Side-chain requirements of a minibinder against bacterial MsrB

The chosen site on bacterial peptide methionine sulfoxide reductase MsrB posed a problem of mixed chemistry. It consisted largely of loops, in which aromatic rings and methionines lay among charged side chains and exposed backbone. A binder had to cover the nonpolar patches without depriving the polar groups of partners.

The target sequence was: MGVSAAGYDLTPLTPEQIEEKAADLTPEERKVLLDHGTEHPFCGTLLDNKKAGAYYCRLCDLPLFSSDSKFDSGTGWPSFFQPFDPEHIRYLEDTSMGMARTEIRCPRCDSHLGHVFPDGPPPTGKRYCLNSVAMVFQENQ

The starting design, a 65-residue minibinder with three helices, was: RLITWDDFSEEEKEKMVEKFKKNGRDPEAFIYTILTMLADDVEDEEEFEEMKEMVEDFAEEKFNQ

Here is the predicted structure of the unmutated complex.
Amino acid sequence: MGVSAAGYDLTPLTPEQIEEKAADLTPEERKVLLDHGTEHPFCGTLLDNKKAGAYYCRLCDLPLFSSDSKFDSGTGWPSFFQPFDPEHIRYLEDTSMGMARTEIRCPRCDSHLGHVFPDGPPPTGKRYCLNSVAMVFQENQ
Amino acid sequence: RLITWDDFSEEEKEKMVEKFKKNGRDPEAFIYTILTMLADDVEDEEEFEEMKEMVEDFAEEKFNQ
């Protein structure tokens, strides 16, 4: 169990804690976060959000991305070039279906967020593509 | 409620191609993105291969224009 460099508790949630927090999720949110579903492109409410602030995990409220790293990738899913903190994203390699993919998850609640690609902009060269329903935006005060 | 390539409108598909081209990305990057995001939404490997063929055919047509 640890605390990130940014000062956030990274202790994994228990299955009971996950289910308690999931009680308020819609069926779509639940399918994406808990069952690895993908939201329809161009339909997410955060795709065109240009406000300054941070994007938090919908289930456990861990900050995942800052608006400073958000960019328009044209893919129909929200895209970022780096996480809020390097330790706030869990990476899983998946070679199913005959291709290699890198899934990203919240390290606290293990929620499915989306995938990361090596074709992003400077400074990282990474493109983190997320389902909007996996995040809650909080505007800077 | 999972989605497939057929759930994208023609306008959505063309918008994605235009943006990928403007960012200097090639058709392989487009194909890889679509297949990566949608692979968990298909029921089995046969359905995935059908989707892959459709996405590849679309990319070949649109990126060569």
């Amino acid at each position: 169990m640890g605390v990130s460099a940014a000062g956030y508790d990274l202790t994994p949630l228990t299955p009971e804690q996950i289910e308690e927090k999931a009680a308020d999720l819609t069926p779509e949110e639940r399918k994406v976060l808990l069952d690895h579903g993908t939201e329809h492109p161009f339909c997410g409410t955060l795709l065109d959000n240009k406000k300054a602030g941070a994007y938090y995990c919908r289930l456990c409220d861990l900050p995942l991305f800052s608006s400073d790293s958000k960019f328009d990738s044209g893919t129909g899913w929200p895209s970022f070039f780096q996480p809020f903190d390097p330790e706030h994203i869990r990476y899983l390699e998946d070679t199913s279906m005959g291709m290699a993919r890198t899934e990203i998850r919240c390290p606290r609640c293990d929620s499915h967020l989306g995938h990361v690609f090596p074709d992003g902009p400077p400074p990282t060269g990474k493109r983190y593509c997320l389902n909007s329903v996996a995040m809650v935006f909080q505007e800077n005060q | 409620r999972l989605i497939t390539w057929d759930d994208f409108s023609e306008e959505e598909k063309e918008k994605m191609v235009e943006k990928f081209k403007k960012n200097g990305r090639d058709p392989e990057a487009f194909i890889y993105t679509i297949l990566t995001m949608l692979a968990d939404d298909v029921e089995d490997e046969e359905e995935f291969e059908e989707m892959k063929e459709m996405v590849e055919d679309f990319a070949e047509e649109k990126f060569n224009q």

All structures and effects on binding were computed predictions, not measurements. Each mutant was built on the current lead, initially the starting design, and compared with it.

The first mutant was F8L/I34M. Loop residue F8 had rested on the target's P41 and W77, while I34 in helix 2 had no consistent partner. The predicted effect on binding was neutral, and the lead was retained. L8 kept only P41, but M34 reached W77, so one contact may have compensated for the other.

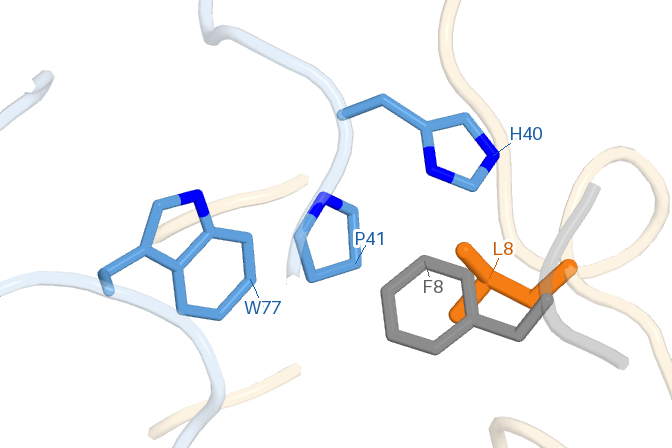
F8L near target residues H40, P41 and W77, with the old side chain in gray, the new in orange and the target's residues in blue. Dashes in these pictures mark polar contacts in a single prediction; the description keeps to bonds found in a majority of the models.

In I3P/D41N, loop residue I3 had touched the target's H40, and D41 in helix 2 had hydrogen-bonded to the target's T38. The pair greatly strengthened predicted binding and became the current lead. P3 met both E39 and H40 of the target, N41 kept the bond to the T38 backbone, and binder L2 gained the target's V32. Proline may have stiffened the loop, and asparagine removed a charge near the acidic E39, but their contributions were not separated.

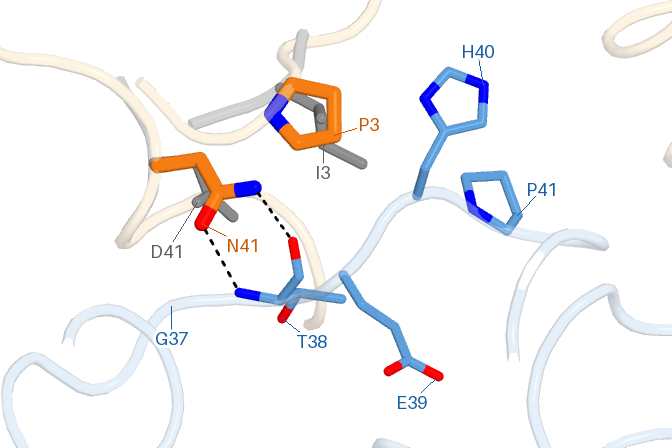
I3P and D41N near target residues T38, E39 and H40.

P3R/F20A replaced that proline and a helix 1 ring that lay against the target's T75. Modelled engagement waned sharply, and the mutant was discarded. R3 hydrogen-bonded to the target's H40 but lost E39, and A20 only grazed the target's F42 and G74. A looser loop or the missing ring could have been responsible.

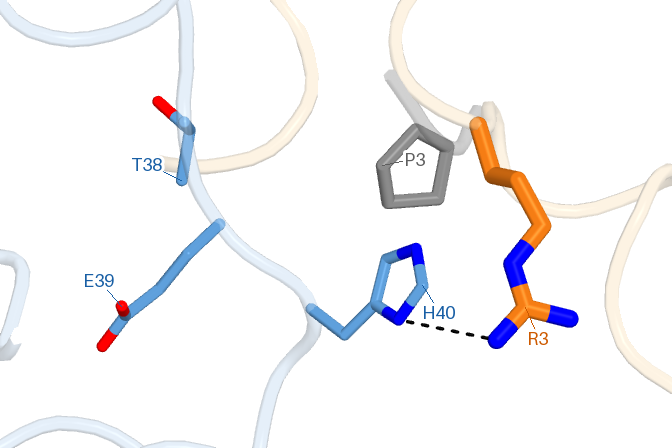
P3R near target residues T38, E39 and H40.

Y32F/L35N/F48G altered residues around the target's methionines. In helix 2, Y32 had touched M99 and F117 and hydrogen-bonded to the A100 backbone, and L35 had touched M99; F48 in helix 3 had covered M97 and M99. Relative to the lead, this was a poorer predicted binder. F32 lacked the bonding hydroxyl, N35 set a polar amide against M99, and G48 offered no side chain, each a plausible cost.

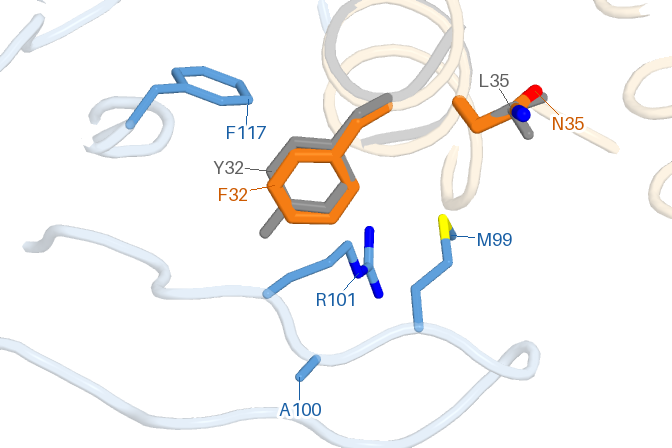
Y32F and L35N near target residues M99, A100 and F117.

K19A/M37Y/L38Y changed K19 in helix 1, which adjoined the target's G74, and two helix 2 residues. M37 had lain among the target's T38, W77, H115, F117 and C129, and L38 against T38 and W77. With these substitutions, predicted affinity fell steeply. No reliable bound arrangement emerged, so crowding by the adjacent tyrosines remained a conjecture.

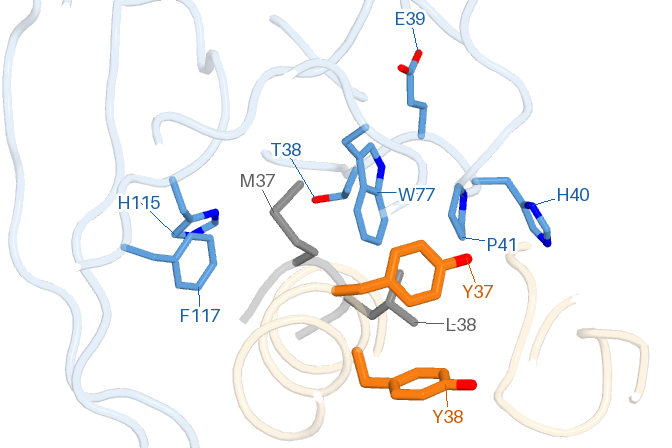
M37Y and L38Y near target residues T38, W77, H115 and F117.

K15G removed a helix 1 side chain that leaned on the target's F42. It had essentially no predicted effect and was not kept. Glycine made no lasting contact, suggesting that the lysine had contributed little.

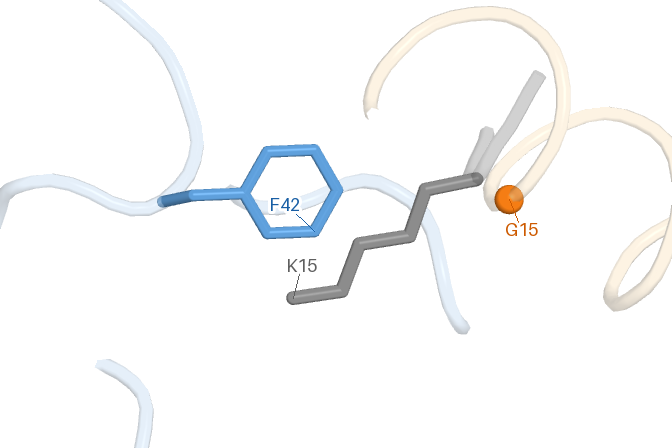
K15G near target residue F42.

L2E changed an N-terminal loop residue that touched the target's K31, V32 and G37. It weakened predicted binding. Glutamate retained only K31 and formed no salt bridge with it, so a charge was probably a poor substitute for leucine's nonpolar fit.

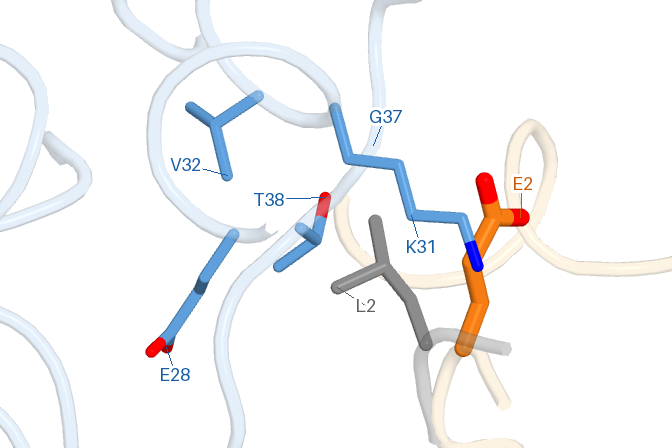
L2E near target residues K31, V32 and G37.

L38Y was next made alone, at the leucine bordering the target's T38 and W77. Computed engagement declined. Tyrosine kept both contacts and added a hydrogen bond to the target's E39 backbone, while binder L2 lost the target's V32. The contacts did not clearly explain the result, although accommodating the hydroxyl may have shifted the binder.

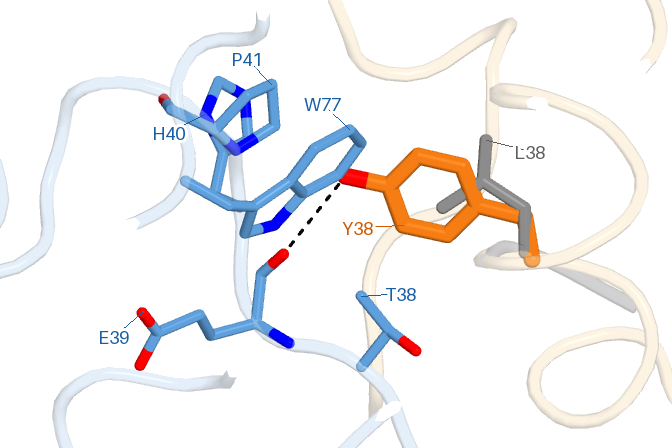
L38Y near target residues T38, E39 and W77.

T36L/A39Q/N41T lay wholly in helix 2. T36 had contacted the target's R101, H115 and F117, bonding to R101 through its own backbone; A39 had skimmed the target's M97 and R101; and N41 had bonded to the target's T38. The mutant was a much poorer predicted binder than the lead. It could not be placed on the target with confidence, leaving the cause unresolved.

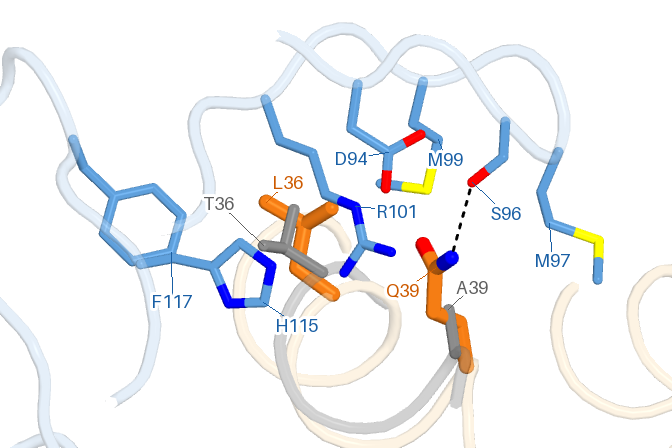
T36L and A39Q near target residues M97, R101, H115 and F117.

K19G removed the helix 1 lysine beside the target's G74. Predicted affinity rose markedly, and this became the current lead. Glycine itself scarcely reached the target's S73 and G74, but binder N23 gained contact with S73 and binder R25 with the target's D119. Losing the long side chain probably let its neighbours settle closer.

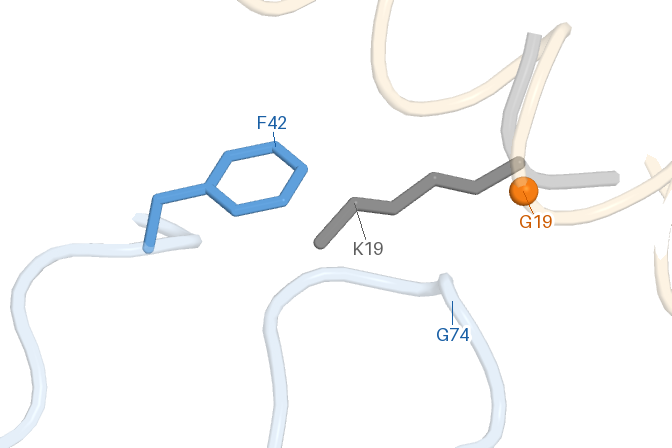
K19G near target residues F42 and G74.

L2Y returned to the leucine against the target's K31, V32 and G37. The prediction was unfavorable. Tyrosine kept K31 and G37 but, like glutamate, lost V32, suggesting that this contact depended on leucine's shape.

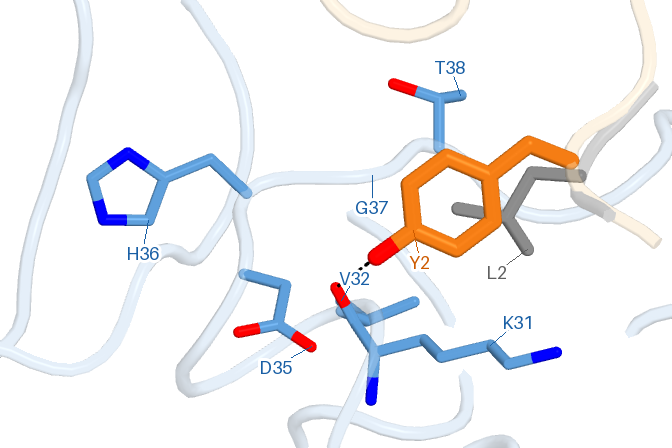
L2Y near target residues K31, V32 and G37.

In K15R/R25Y/A39L, K15 had touched the target's F42, and A39 had only brushed the target's M97, M99 and R101. Loop residue R25 had bonded to the target's S73 and D119 backbones and formed a salt bridge with D119, while lying near the like-charged R127. The combination left predicted binding about unchanged and was not adopted. R15 kept F42, Y25 gave up the salt bridge and the S73 bond, and L39 met the target's S96, M97 and R101. Gains and losses may have cancelled.

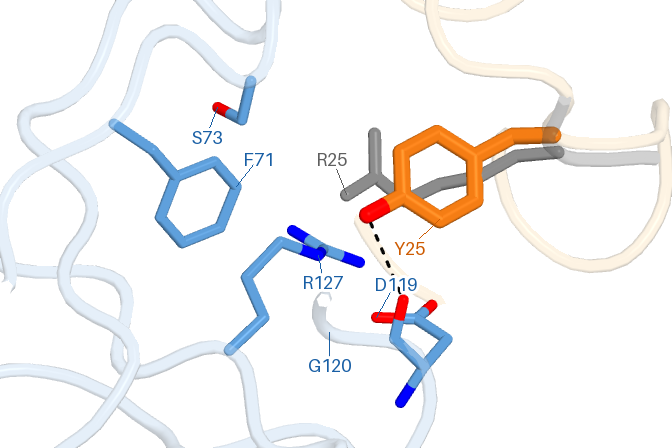
R25Y near target residues S73, D119 and R127.

R1Q/L2I/F20W changed R1, which was barely within reach of the target's K31; L2, which touched K31, V32 and G37; and F20, which covered the target's T75. Modelled engagement diminished. Q1 gained a backbone hydrogen bond to the target's E28, but I2 held only K31. W20 stayed on T75, while binder N23 and R25 lost their bonds to the target's S73. Either the altered branching at position 2 or the larger ring could have been at fault.

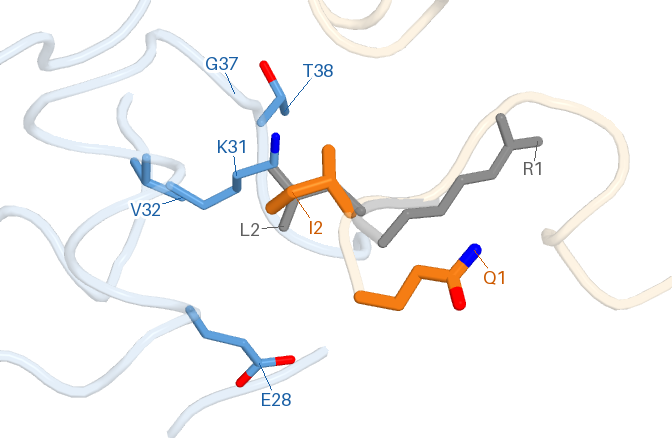
L2I and R1Q near target residues E28, K31 and V32.

In F8L/L38F/A39L, F8 had touched the target's H40 and P41, L38 by now only the target's T38, and A39 the fringe of the target's M97, M99 and R101. This was a better predicted binder and became the current lead. L8 preserved its contacts, F38 lay against the target's P41 and W77, and L39 again met S96, M97 and R101. Fuller nonpolar coverage was the likely reason. F8L and A39L had appeared in neutral mutants, but that did not isolate L38F as the cause.

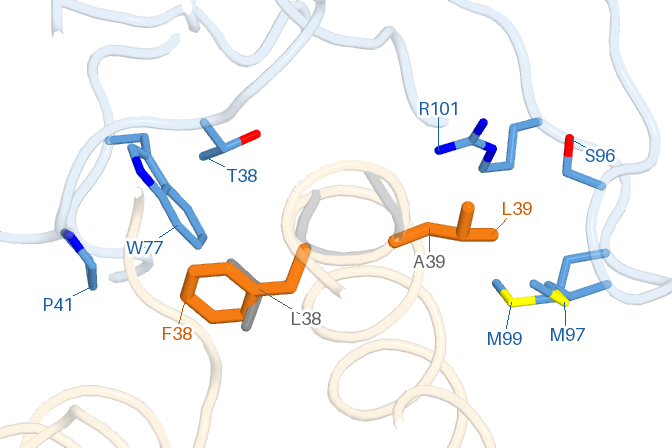
A39L and L38F near target residues P41, W77, M97 and R101.

M37W replaced the methionine enclosed by the target's T38, W77, H115, F117 and C129. Predicted affinity dropped severely. Tryptophan lost H115, F117 and C129 and lay against the target's T38, P41 and W77, while binder F38 lost the latter two. The rigid indole apparently could not enter the recess and displaced its neighbour.

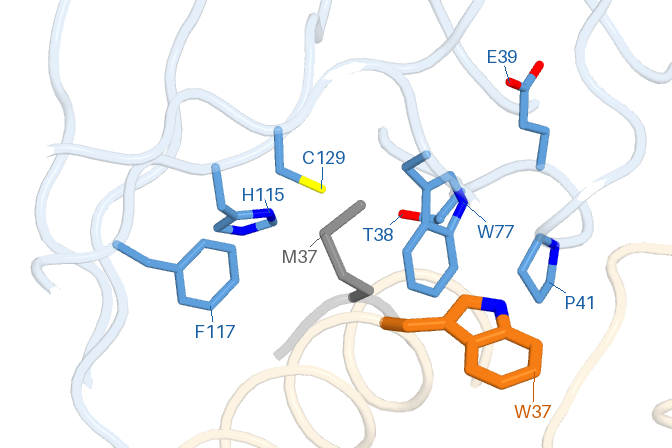
M37W near target residues W77, H115, F117 and C129.

F38W/E45F changed the ring on the target's P41 and W77 and a helix 3 glutamate beside the target's M97. The predicted effect was strongly unfavorable. Both new residues kept those partners, although binder L2 lost the target's V32. The contacts did not account for so large a decline, and neither substitution was tested alone.

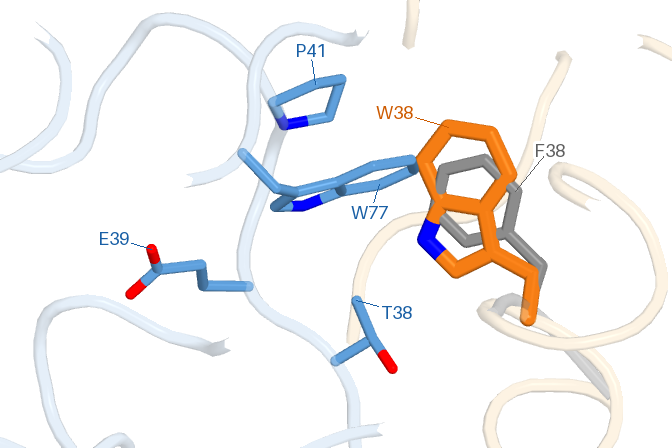
F38W near target residues P41 and W77.

The best design therefore carried I3P/F8L/K19G/L38F/A39L/D41N, and was predicted to bind far better than the start, with a confidently modelled interface.

Its sequence was: RLPTWDDLSEEEKEKMVEGFKKNGRDPEAFIYTILTMFLDNVEDEEEFEEMKEMVEDFAEEKFNQ

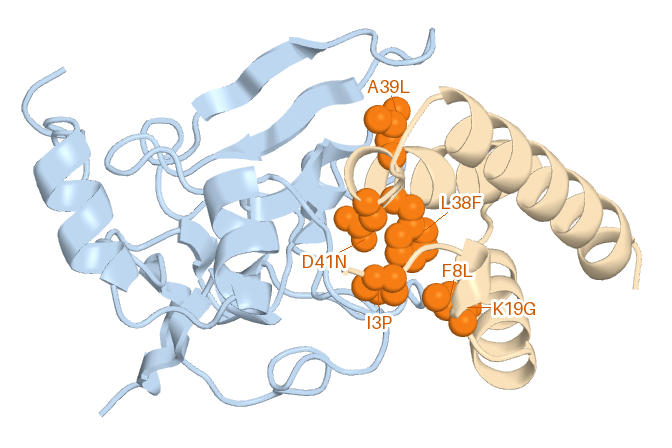
The whole final complex, with the target in pale blue, the binder in pale orange and the side chains differing from the start as orange spheres.

Overall, the predictions favored an interface centred on binder helix 2, with a slender, flexible methionine at position 37 reaching the target's H115, F117 and C129. Single substitutions also supported leucine at binder position 2, against the target's V32, and glycine at 19, beside the target's G74, whereas the side chain at 15 was dispensable. Combined substitutions gave less direct support to proline at 3, asparagine at 41, and phenylalanine at 38 over the target's P41 and W77 with leucine at 39. They also favored keeping binder F20 and T36, and Y32, L35 and F48 around the target's methionines. The choices to avoid were large rings at 37, glutamate or tyrosine at 2, tyrosine at 38, and possibly tryptophan at 20 or 38. In these models, an added hydrogen bond did not reliably repay a disturbed nonpolar fit.